# Side-chain changes in a nanobody against a DUF4160 domain-containing protein

Target, a DUF4160 domain-containing protein: MGLLKFDGVLFVVYSNDHLPRHVHGYLGETEAIADLCRDGSITLADRKDAIRPSNAKRSDVKNILDAAALRFEELVALWEKMHGKT

Starting nanobody binder, numbered sequentially along the chain: EVQLVESGGGLVQPGGSLRLSCAASGFTFDLRIMSWVRQAPGKGLEWIGRILLAGITFYNPSLKSLVTISRDNSKNTLYLQMNSLRAEDTATYYCATGSPIGGRRKGMNYWGQGTTVTVSS

In silico complex, binder last:
């Protein structure tokens, strides 16, 4: 797996994941799964388990997603490294 | 149904100010990055800026001194404040989800119908 830490958020890219491109962000006890969109933006993944726990603070989710947006290019590079692009 | 509705456009004199609004519905507004884009008559699309979920903003450097983007997540509304307007700022102004010009064009981006700003001496 690939790791990137930024602004208190730990991002994880798993090597066995498939499209769409996504990262798992961890902030404290909160996990949010973020899609790395082709337009350069970040959206919450369209999955019912995209936020864990289901009652996580909305502010933690927003901070995870904003941190991903600030490091978008690095997260795309990490995704490509883990999934066979050089 | 996703809707983005811009308002607040109109005729303004050079040096004037105008605030545009974008009312959003049909999606989780506070979890989406939002952008303003404009198109002058006969020109291509020009990205104005984007605002992140917690309010961090990024601007086109050529427009940064003239514009301020804000959002009110409790009202599902995006704003564009424009100051010191010039004739070259005459355009149709659009709000959009995401970063529709700053990235690849694949994916689901929603756009409003636009509101027209005319700056005339």
């Amino acid at each position: 797996m690939g790791l990137l830490k930024f602004d208190g958020v730990l991002f994880v890219v798993y090597s066995n994941d498939h499209l769409p491109r996504h990262v798992h962000g961890y902030l404290g006890e909160t996990e949010a799964i973020a899609d790395l969109c082709r337009d350069g933006s970040i959206t919450l993944a369209d999955r019912k388990d995209a936020i864990r726990p289901s009652n996580a603070k909305r502010s933690d989710v927003k901070n995870i997603l904003d941190a991903a947006a600030l490091r978008f290019e690095e997260l795309v590079a990490l995704w490509e490294k883990m999934h066979g692009k050089t | 149904e996703v809707q983005l509705v811009e308002s607040g456009g109109g005729l303004v004199q050079p040096g004037g100010s105008l605030r545009l609004s974008c009312a959003a519905s049909g999606f989780t507004f506070d979890l989406r990055i939002m952008s303003w884009v404009r198109q002058a008559p006969g020109k291509g699309l020009e990205w104005i800026g984007r605002i992140l979920l917690a309010g961090i903003t990024f601007y086109n450097p050529s427009l940064k001194s003239l514009v301020t983007i804000s959002r009110d997540n409790s009202k599902n509304t995006l704003y564009l404040q424009m100051n010191s307007l010039r004739a070259e700022d005459t355009a149709t102004y659009y709000c959009a989800t995401g970063s529709p010009i700053g990235g690849r064009r694949k994916g689901m981006n929603y756009w409003g119908q636009g509101t027209t700003v005319t700056v005339s001496s």

All structures and binding outcomes here are computed predictions, and none comes from an experiment.

## 1. G103K

Binder Gly103, in CDR3, has no lasting contact with the target. True or false: compared with the starting design, G103K changes predicted binding very little.

Result: False; predicted binding deteriorates sharply. The mutant has no reliable modelled pose, so contacts cannot explain the loss. The loop may need glycine's flexibility.

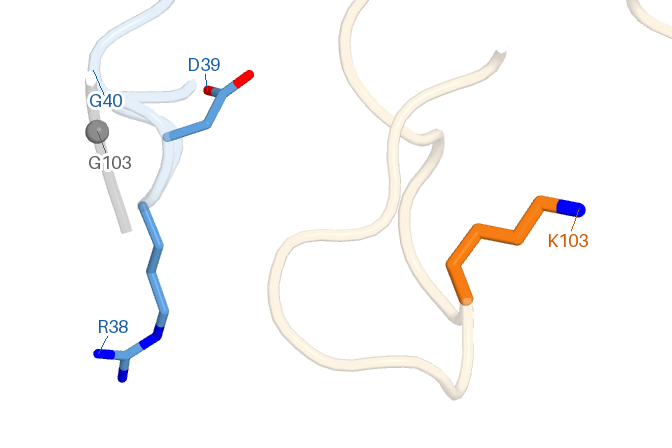
G103K overlaid on the earlier pose, with the old residue gray, the new side chain orange and target Arg38, Asp39 and Gly40 blue. Each close-up shows one of several predicted models, with close polar atoms joined by dashes; only those that persist from model to model count as bonds in the text.

## 2. R104E

Binder Arg104, in CDR3, makes no steady target contact in the starting design. What does R104E do to the predicted interaction?

Result: It loosens the predicted interaction greatly, leaving the binder's placement uncertain. Reversing the charge may bring repulsion from target Asp39.

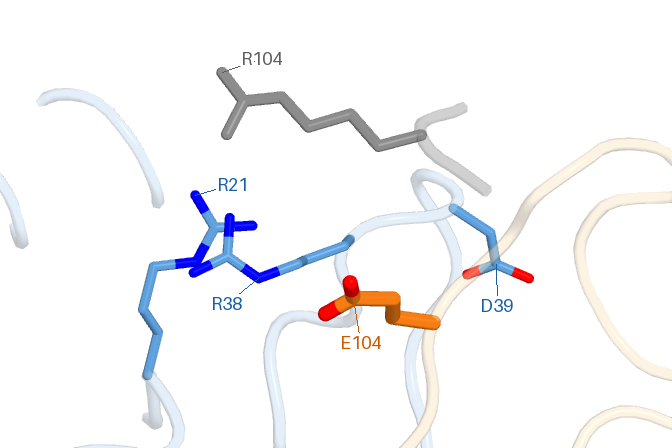
R104E overlaid on the earlier pose, with target Arg21, Arg38 and Asp39.

## 3. K106D

Binder Lys106, in CDR3, only grazes target Asp39. Evaluate K106D: better binder, worse binder, or equivalent?

Result: Worse binder, as predicted. No dependable pose emerges, but an acid near target Asp39 is plausibly unfavorable.

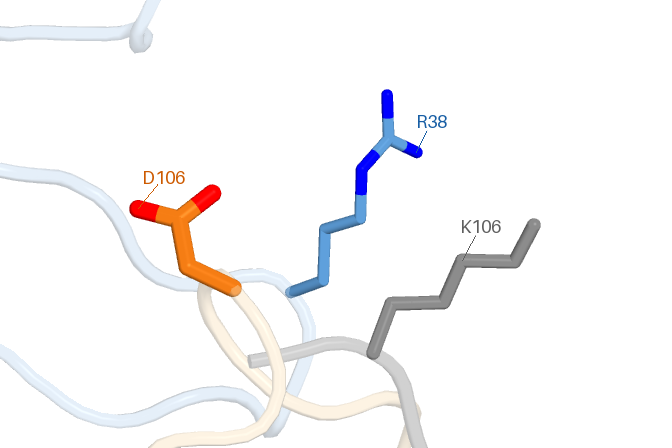
K106D overlaid on the earlier pose, with target Arg38.

## 4. M108K

Binder Met108, in CDR3, has no consistent partner on the target. True or false: compared with the running best, M108K changes predicted binding very little.

Result: False; predicted binding improves, and this mutant becomes the running best. Lys108 also lacks a steady partner, so contacts do not explain the gain. Extra positive charge may suit a loop near target Asp39.

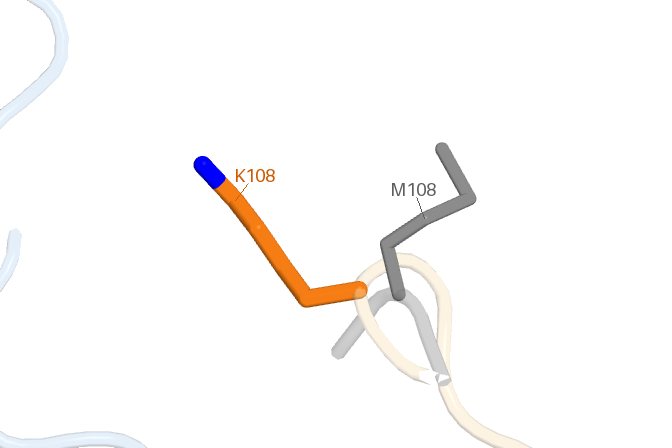
M108K, with no target residue near enough to draw.

## 5. G98K

Binder Gly98, in CDR3, lightly brushes target Asp39 and Ser41. What does G98K do to the predicted interaction?

Result: It loosens the predicted interaction severely, and the mutant cannot be placed with confidence. There may be too little room here for a side chain.

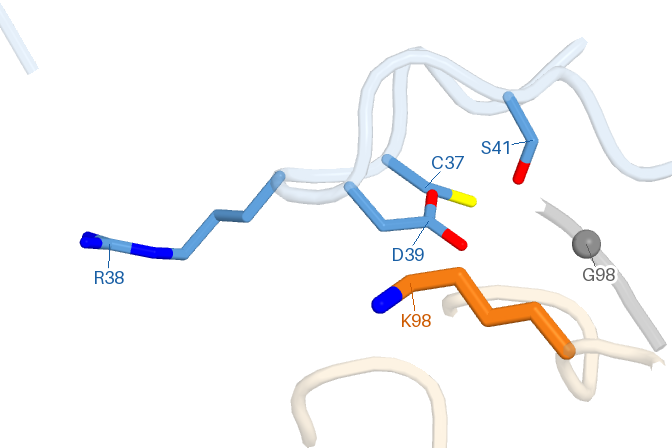
G98K overlaid on the earlier pose, with target Cys37, Arg38, Asp39 and Ser41.

## 6. F58N

Binder Phe58, in CDR2, rests against target Leu70. Evaluate F58N: better binder, worse binder, or equivalent?

Result: Better binder by prediction, so F58N joins M108K in the running best. Asn58 makes no steady contact, but binder Ile56 now meets target Leu70, while binder Ser99 loses its packing against target Asp39. Removing the bulky ring may let Ile56 take over the hydrophobic contact.

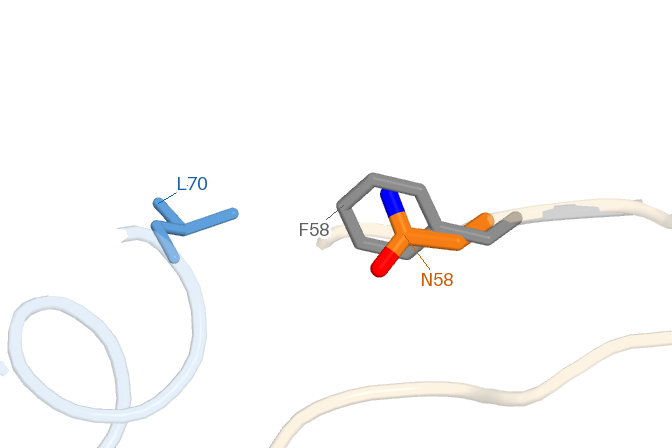
F58N with target Leu70.

## 7. R32E

Binder Arg32, in CDR1, lies against target Thr43. True or false: compared with the running best, R32E changes predicted binding very little.

Result: False; predicted binding deteriorates greatly. Glu32 scarcely reaches Thr43, although binder Asp30 gains packing against target Arg58. The shorter side chain, the reversed charge or both may be responsible.

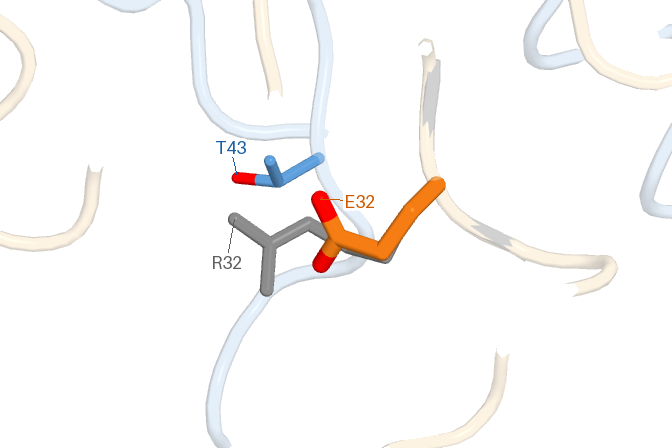
R32E with target Thr43.

## 8. G98N

Binder Gly98 makes only glancing contact with target Asp39 and Ser41. What does G98N do to the predicted interaction?

Result: It loosens the predicted interaction greatly. Asn98 packs against Ser41, but binder Ser99 loses its backbone hydrogen bond to Asp39. Since lysine also fares badly, the loop probably depends on glycine's small size or backbone freedom.

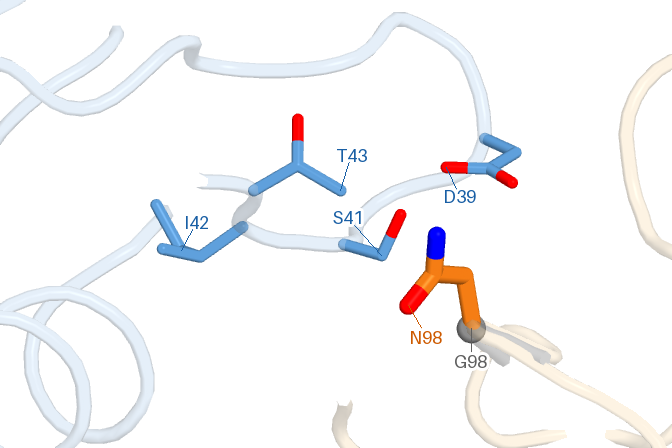
G98N with target Asp39, Ser41, Ile42 and Thr43.

## 9. A54T

Binder Ala54, in CDR2, forms a backbone hydrogen bond to Asp66 on a target helix. Evaluate A54T: better binder, worse binder, or equivalent?

Result: Better binder in the prediction, and A54T is carried forward. Thr54 keeps the backbone bond, adds a further hydrogen bond to Asp66 and packs against target Lys62 and Asp66. Its hydroxyl likely suits the carboxylate while its modest bulk fills space.

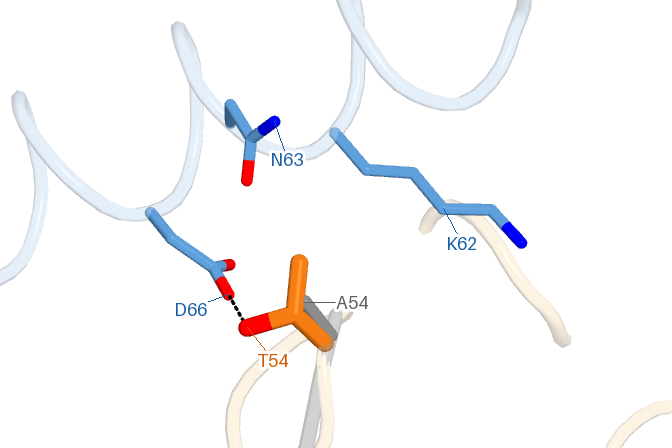
A54T with target Lys62, Asn63 and Asp66.

## 10. L52N

Binder Leu52, in CDR2, nestles against target Asp66, Ala69 and Leu70. True or false: compared with the running best, L52N changes predicted binding very little.

Result: False; predicted binding deteriorates steeply, with no trustworthy pose. A polar amide is probably a poor match for the nonpolar patch formed by Ala69 and Leu70.

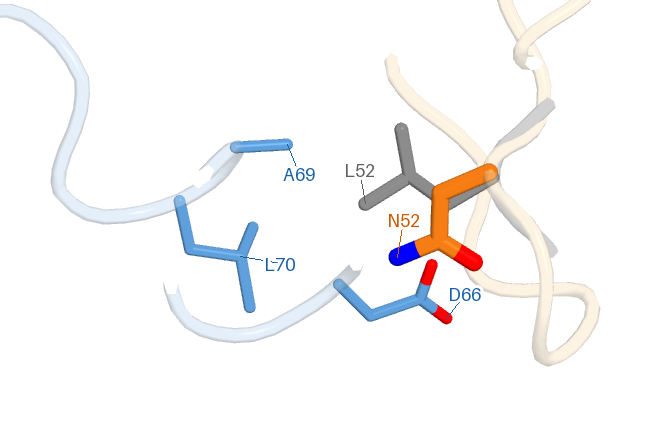
L52N overlaid on the earlier pose, with target Asp66, Ala69 and Leu70.

## 11. L31N

Binder Leu31, in CDR1, leans on target Arg58 and Lys62. What does L31N do to the predicted interaction?

Result: It loosens the predicted interaction drastically, and the pose becomes uncertain. Arginine and lysine have hydrocarbon stems beneath their charged tips, which leucine likely covers better than asparagine can.

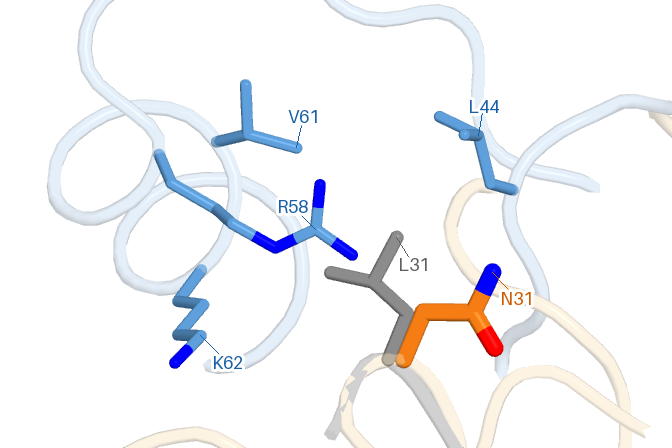
L31N overlaid on the earlier pose, with target Leu44, Arg58, Val61 and Lys62.

## 12. R104K

In the running best, binder Arg104 now packs against target Asp39. Evaluate R104K: better binder, worse binder, or equivalent?

Result: Equivalent in predicted binding, so Arg104 stays. Lys104 has no steady contact, while binder Lys106 comes to rest against Asp39, perhaps compensating.

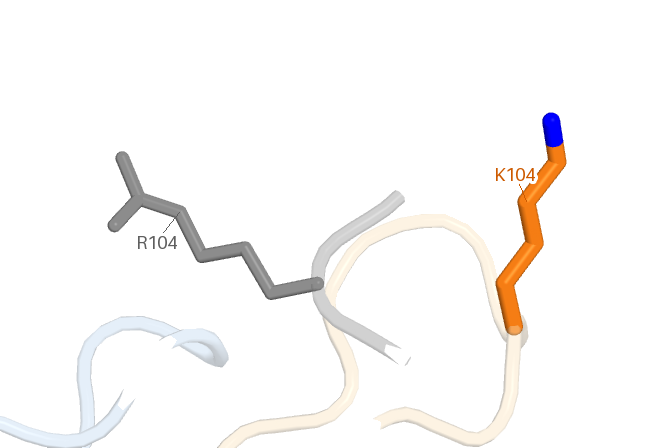
R104K, with the earlier binder overlaid on the new pose and no target residue near enough to draw.

## 13. S99D

Binder Ser99, in CDR3, packs against target Asp39 in the running best and forms a backbone hydrogen bond to it. True or false: S99D changes predicted binding very little.

Result: False; predicted binding deteriorates. Asp99 keeps the backbone bond but loses the packing, probably because the neighboring carboxylates repel each other.

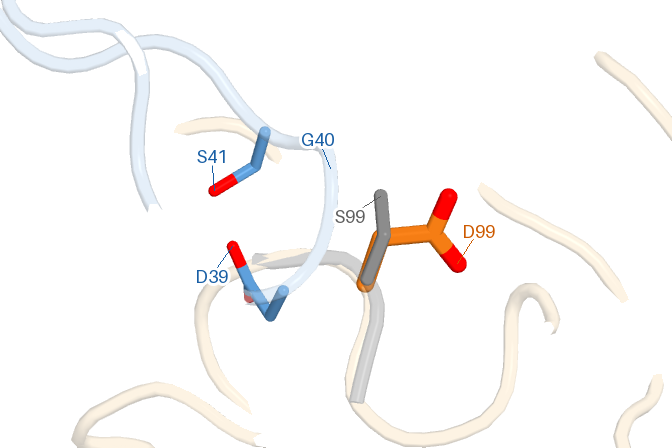
S99D with target Asp39, Gly40 and Ser41.

## 14. R104T

Binder Arg104 sits against target Asp39. What does R104T do to the predicted interaction?

Result: Nothing notable; the predicted interaction holds, and the running best is unchanged. Thr104 has no lasting target contact, suggesting that both the packing and the positive charge are dispensable here.

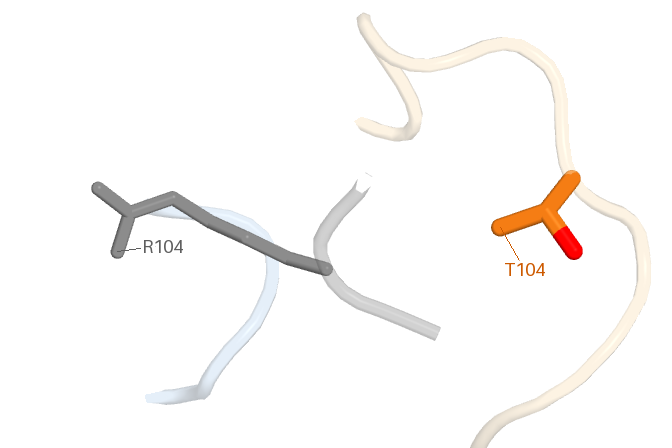
R104T, with the earlier binder overlaid on the new pose and no target residue within drawing range.

## 15. T54I

Binder Thr54 touches target Lys62 and Asp66, hydrogen bonding to the latter through backbone and side chain. Evaluate T54I: better binder, worse binder, or equivalent?

Result: A much worse binder by prediction. Ile54 retains only the backbone bond, and binder Arg32, Ile33 and Ile56 lose their packing against target Thr43, Ile42 and Leu70, respectively. A larger side chain without a hydroxyl may unseat the wider interface.

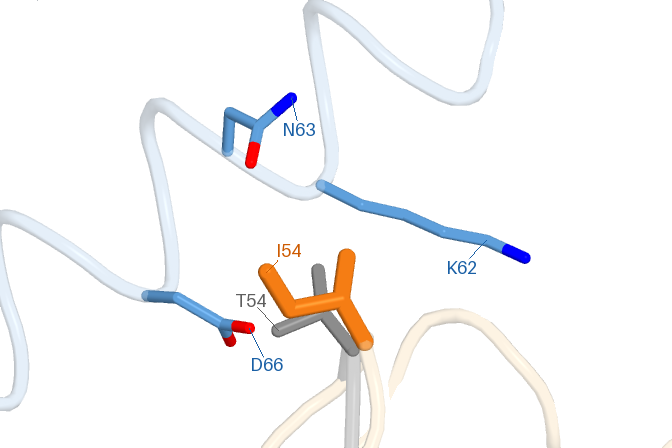
T54I with target Lys62, Asn63 and Asp66.

## 16. L53F

Binder Leu53, in CDR2, contacts target Lys62 and Leu65 and forms a backbone hydrogen bond to Asp66. True or false: compared with the running best, L53F changes predicted binding very little.

Result: True; predicted binding is similar, and Leu53 stays. Phe53 keeps those contacts and adds packing against target Ile42 and Asp66, but binder Leu52 loses its own with Asp66. The gains and the loss may cancel.

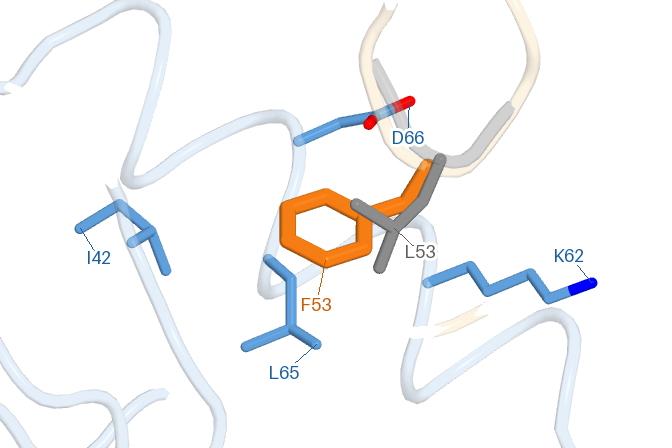
L53F with target Ile42, Lys62, Leu65 and Asp66.

## 17. R104S

The long side chain of binder Arg104 reaches target Asp39. What does R104S do to the predicted interaction?

Result: Nothing notable; the predicted interaction holds, and Arg104 is retained. Ser104 makes no steady contact. Only glutamate, tried in the starting design, does harm here, which points to negative charge as the likely problem.

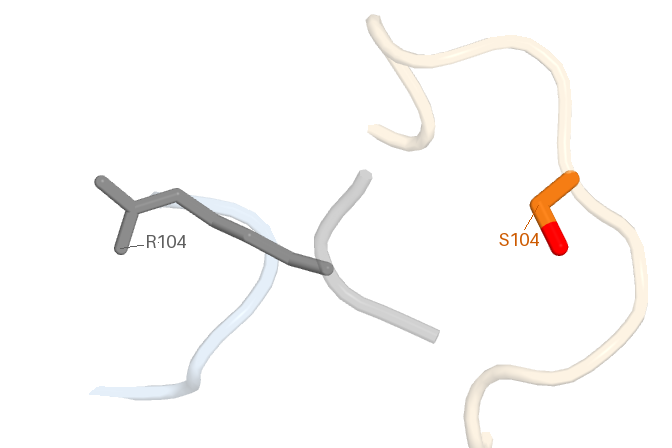
R104S, with the earlier binder overlaid on the new pose and no target residue close enough to show.

## 18. D30Q

Binder Asp30, in CDR1, forms salt bridges with target Arg58 and Lys62 and also packs against Lys62. Evaluate D30Q: better binder, worse binder, or equivalent?

Result: A far worse binder in the prediction, with no reliable pose. Neutral glutamine cannot form salt bridges, which likely accounts for the loss.

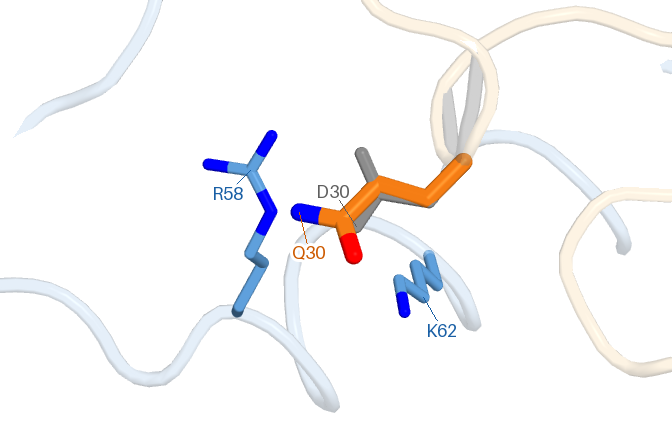
D30Q overlaid on the earlier pose, with target Arg58 and Lys62.

## What this target wants from a binder

The best design overall carries M108K, F58N and A54T: EVQLVESGGGLVQPGGSLRLSCAASGFTFDLRIMSWVRQAPGKGLEWIGRILLTGITNYNPSLKSLVTISRDNSKNTLYLQMNSLRAEDTATYYCATGSPIGGRRKGKNYWGQGTTVTVSS

It is predicted to bind far better than the start, and its interface is modelled with confidence.

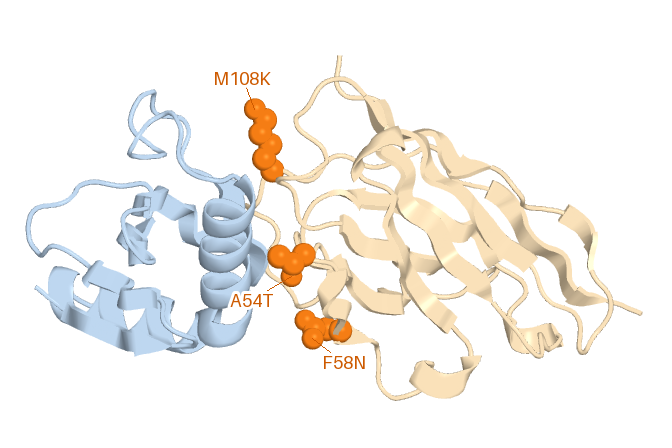
The final complex, with the target pale blue, the binder pale orange and the side chains changed by M108K, F58N and A54T as orange spheres.

Along the target helix, the predictions favor an acid at binder position 30 to pair with target Arg58 and Lys62, and hydrophobic side chains at 31, 52 and 53, where the last accepts leucine or phenylalanine. At binder position 54 they favor threonine, whose hydroxyl can reach target Asp66. Asparagine is preferred to phenylalanine at binder position 58, with binder Ile56 covering target Leu70.

Along the target strand, binder Arg32 meets Thr43, and binder Ile33 meets Ser41 and Ile42. In the adjoining target loop, Asp39 takes hydrogen bonds from binder Ser99 and Asn109. Here the predictions favor glycine at binder positions 98 and 103 and lysine at 108, while 104 accepts basic or small polar residues.

The predictions argue against acids at binder positions 32, 99, 104 and 106, asparagine in place of Leu31 or Leu52, isoleucine at 54, and giving up the charge at 30.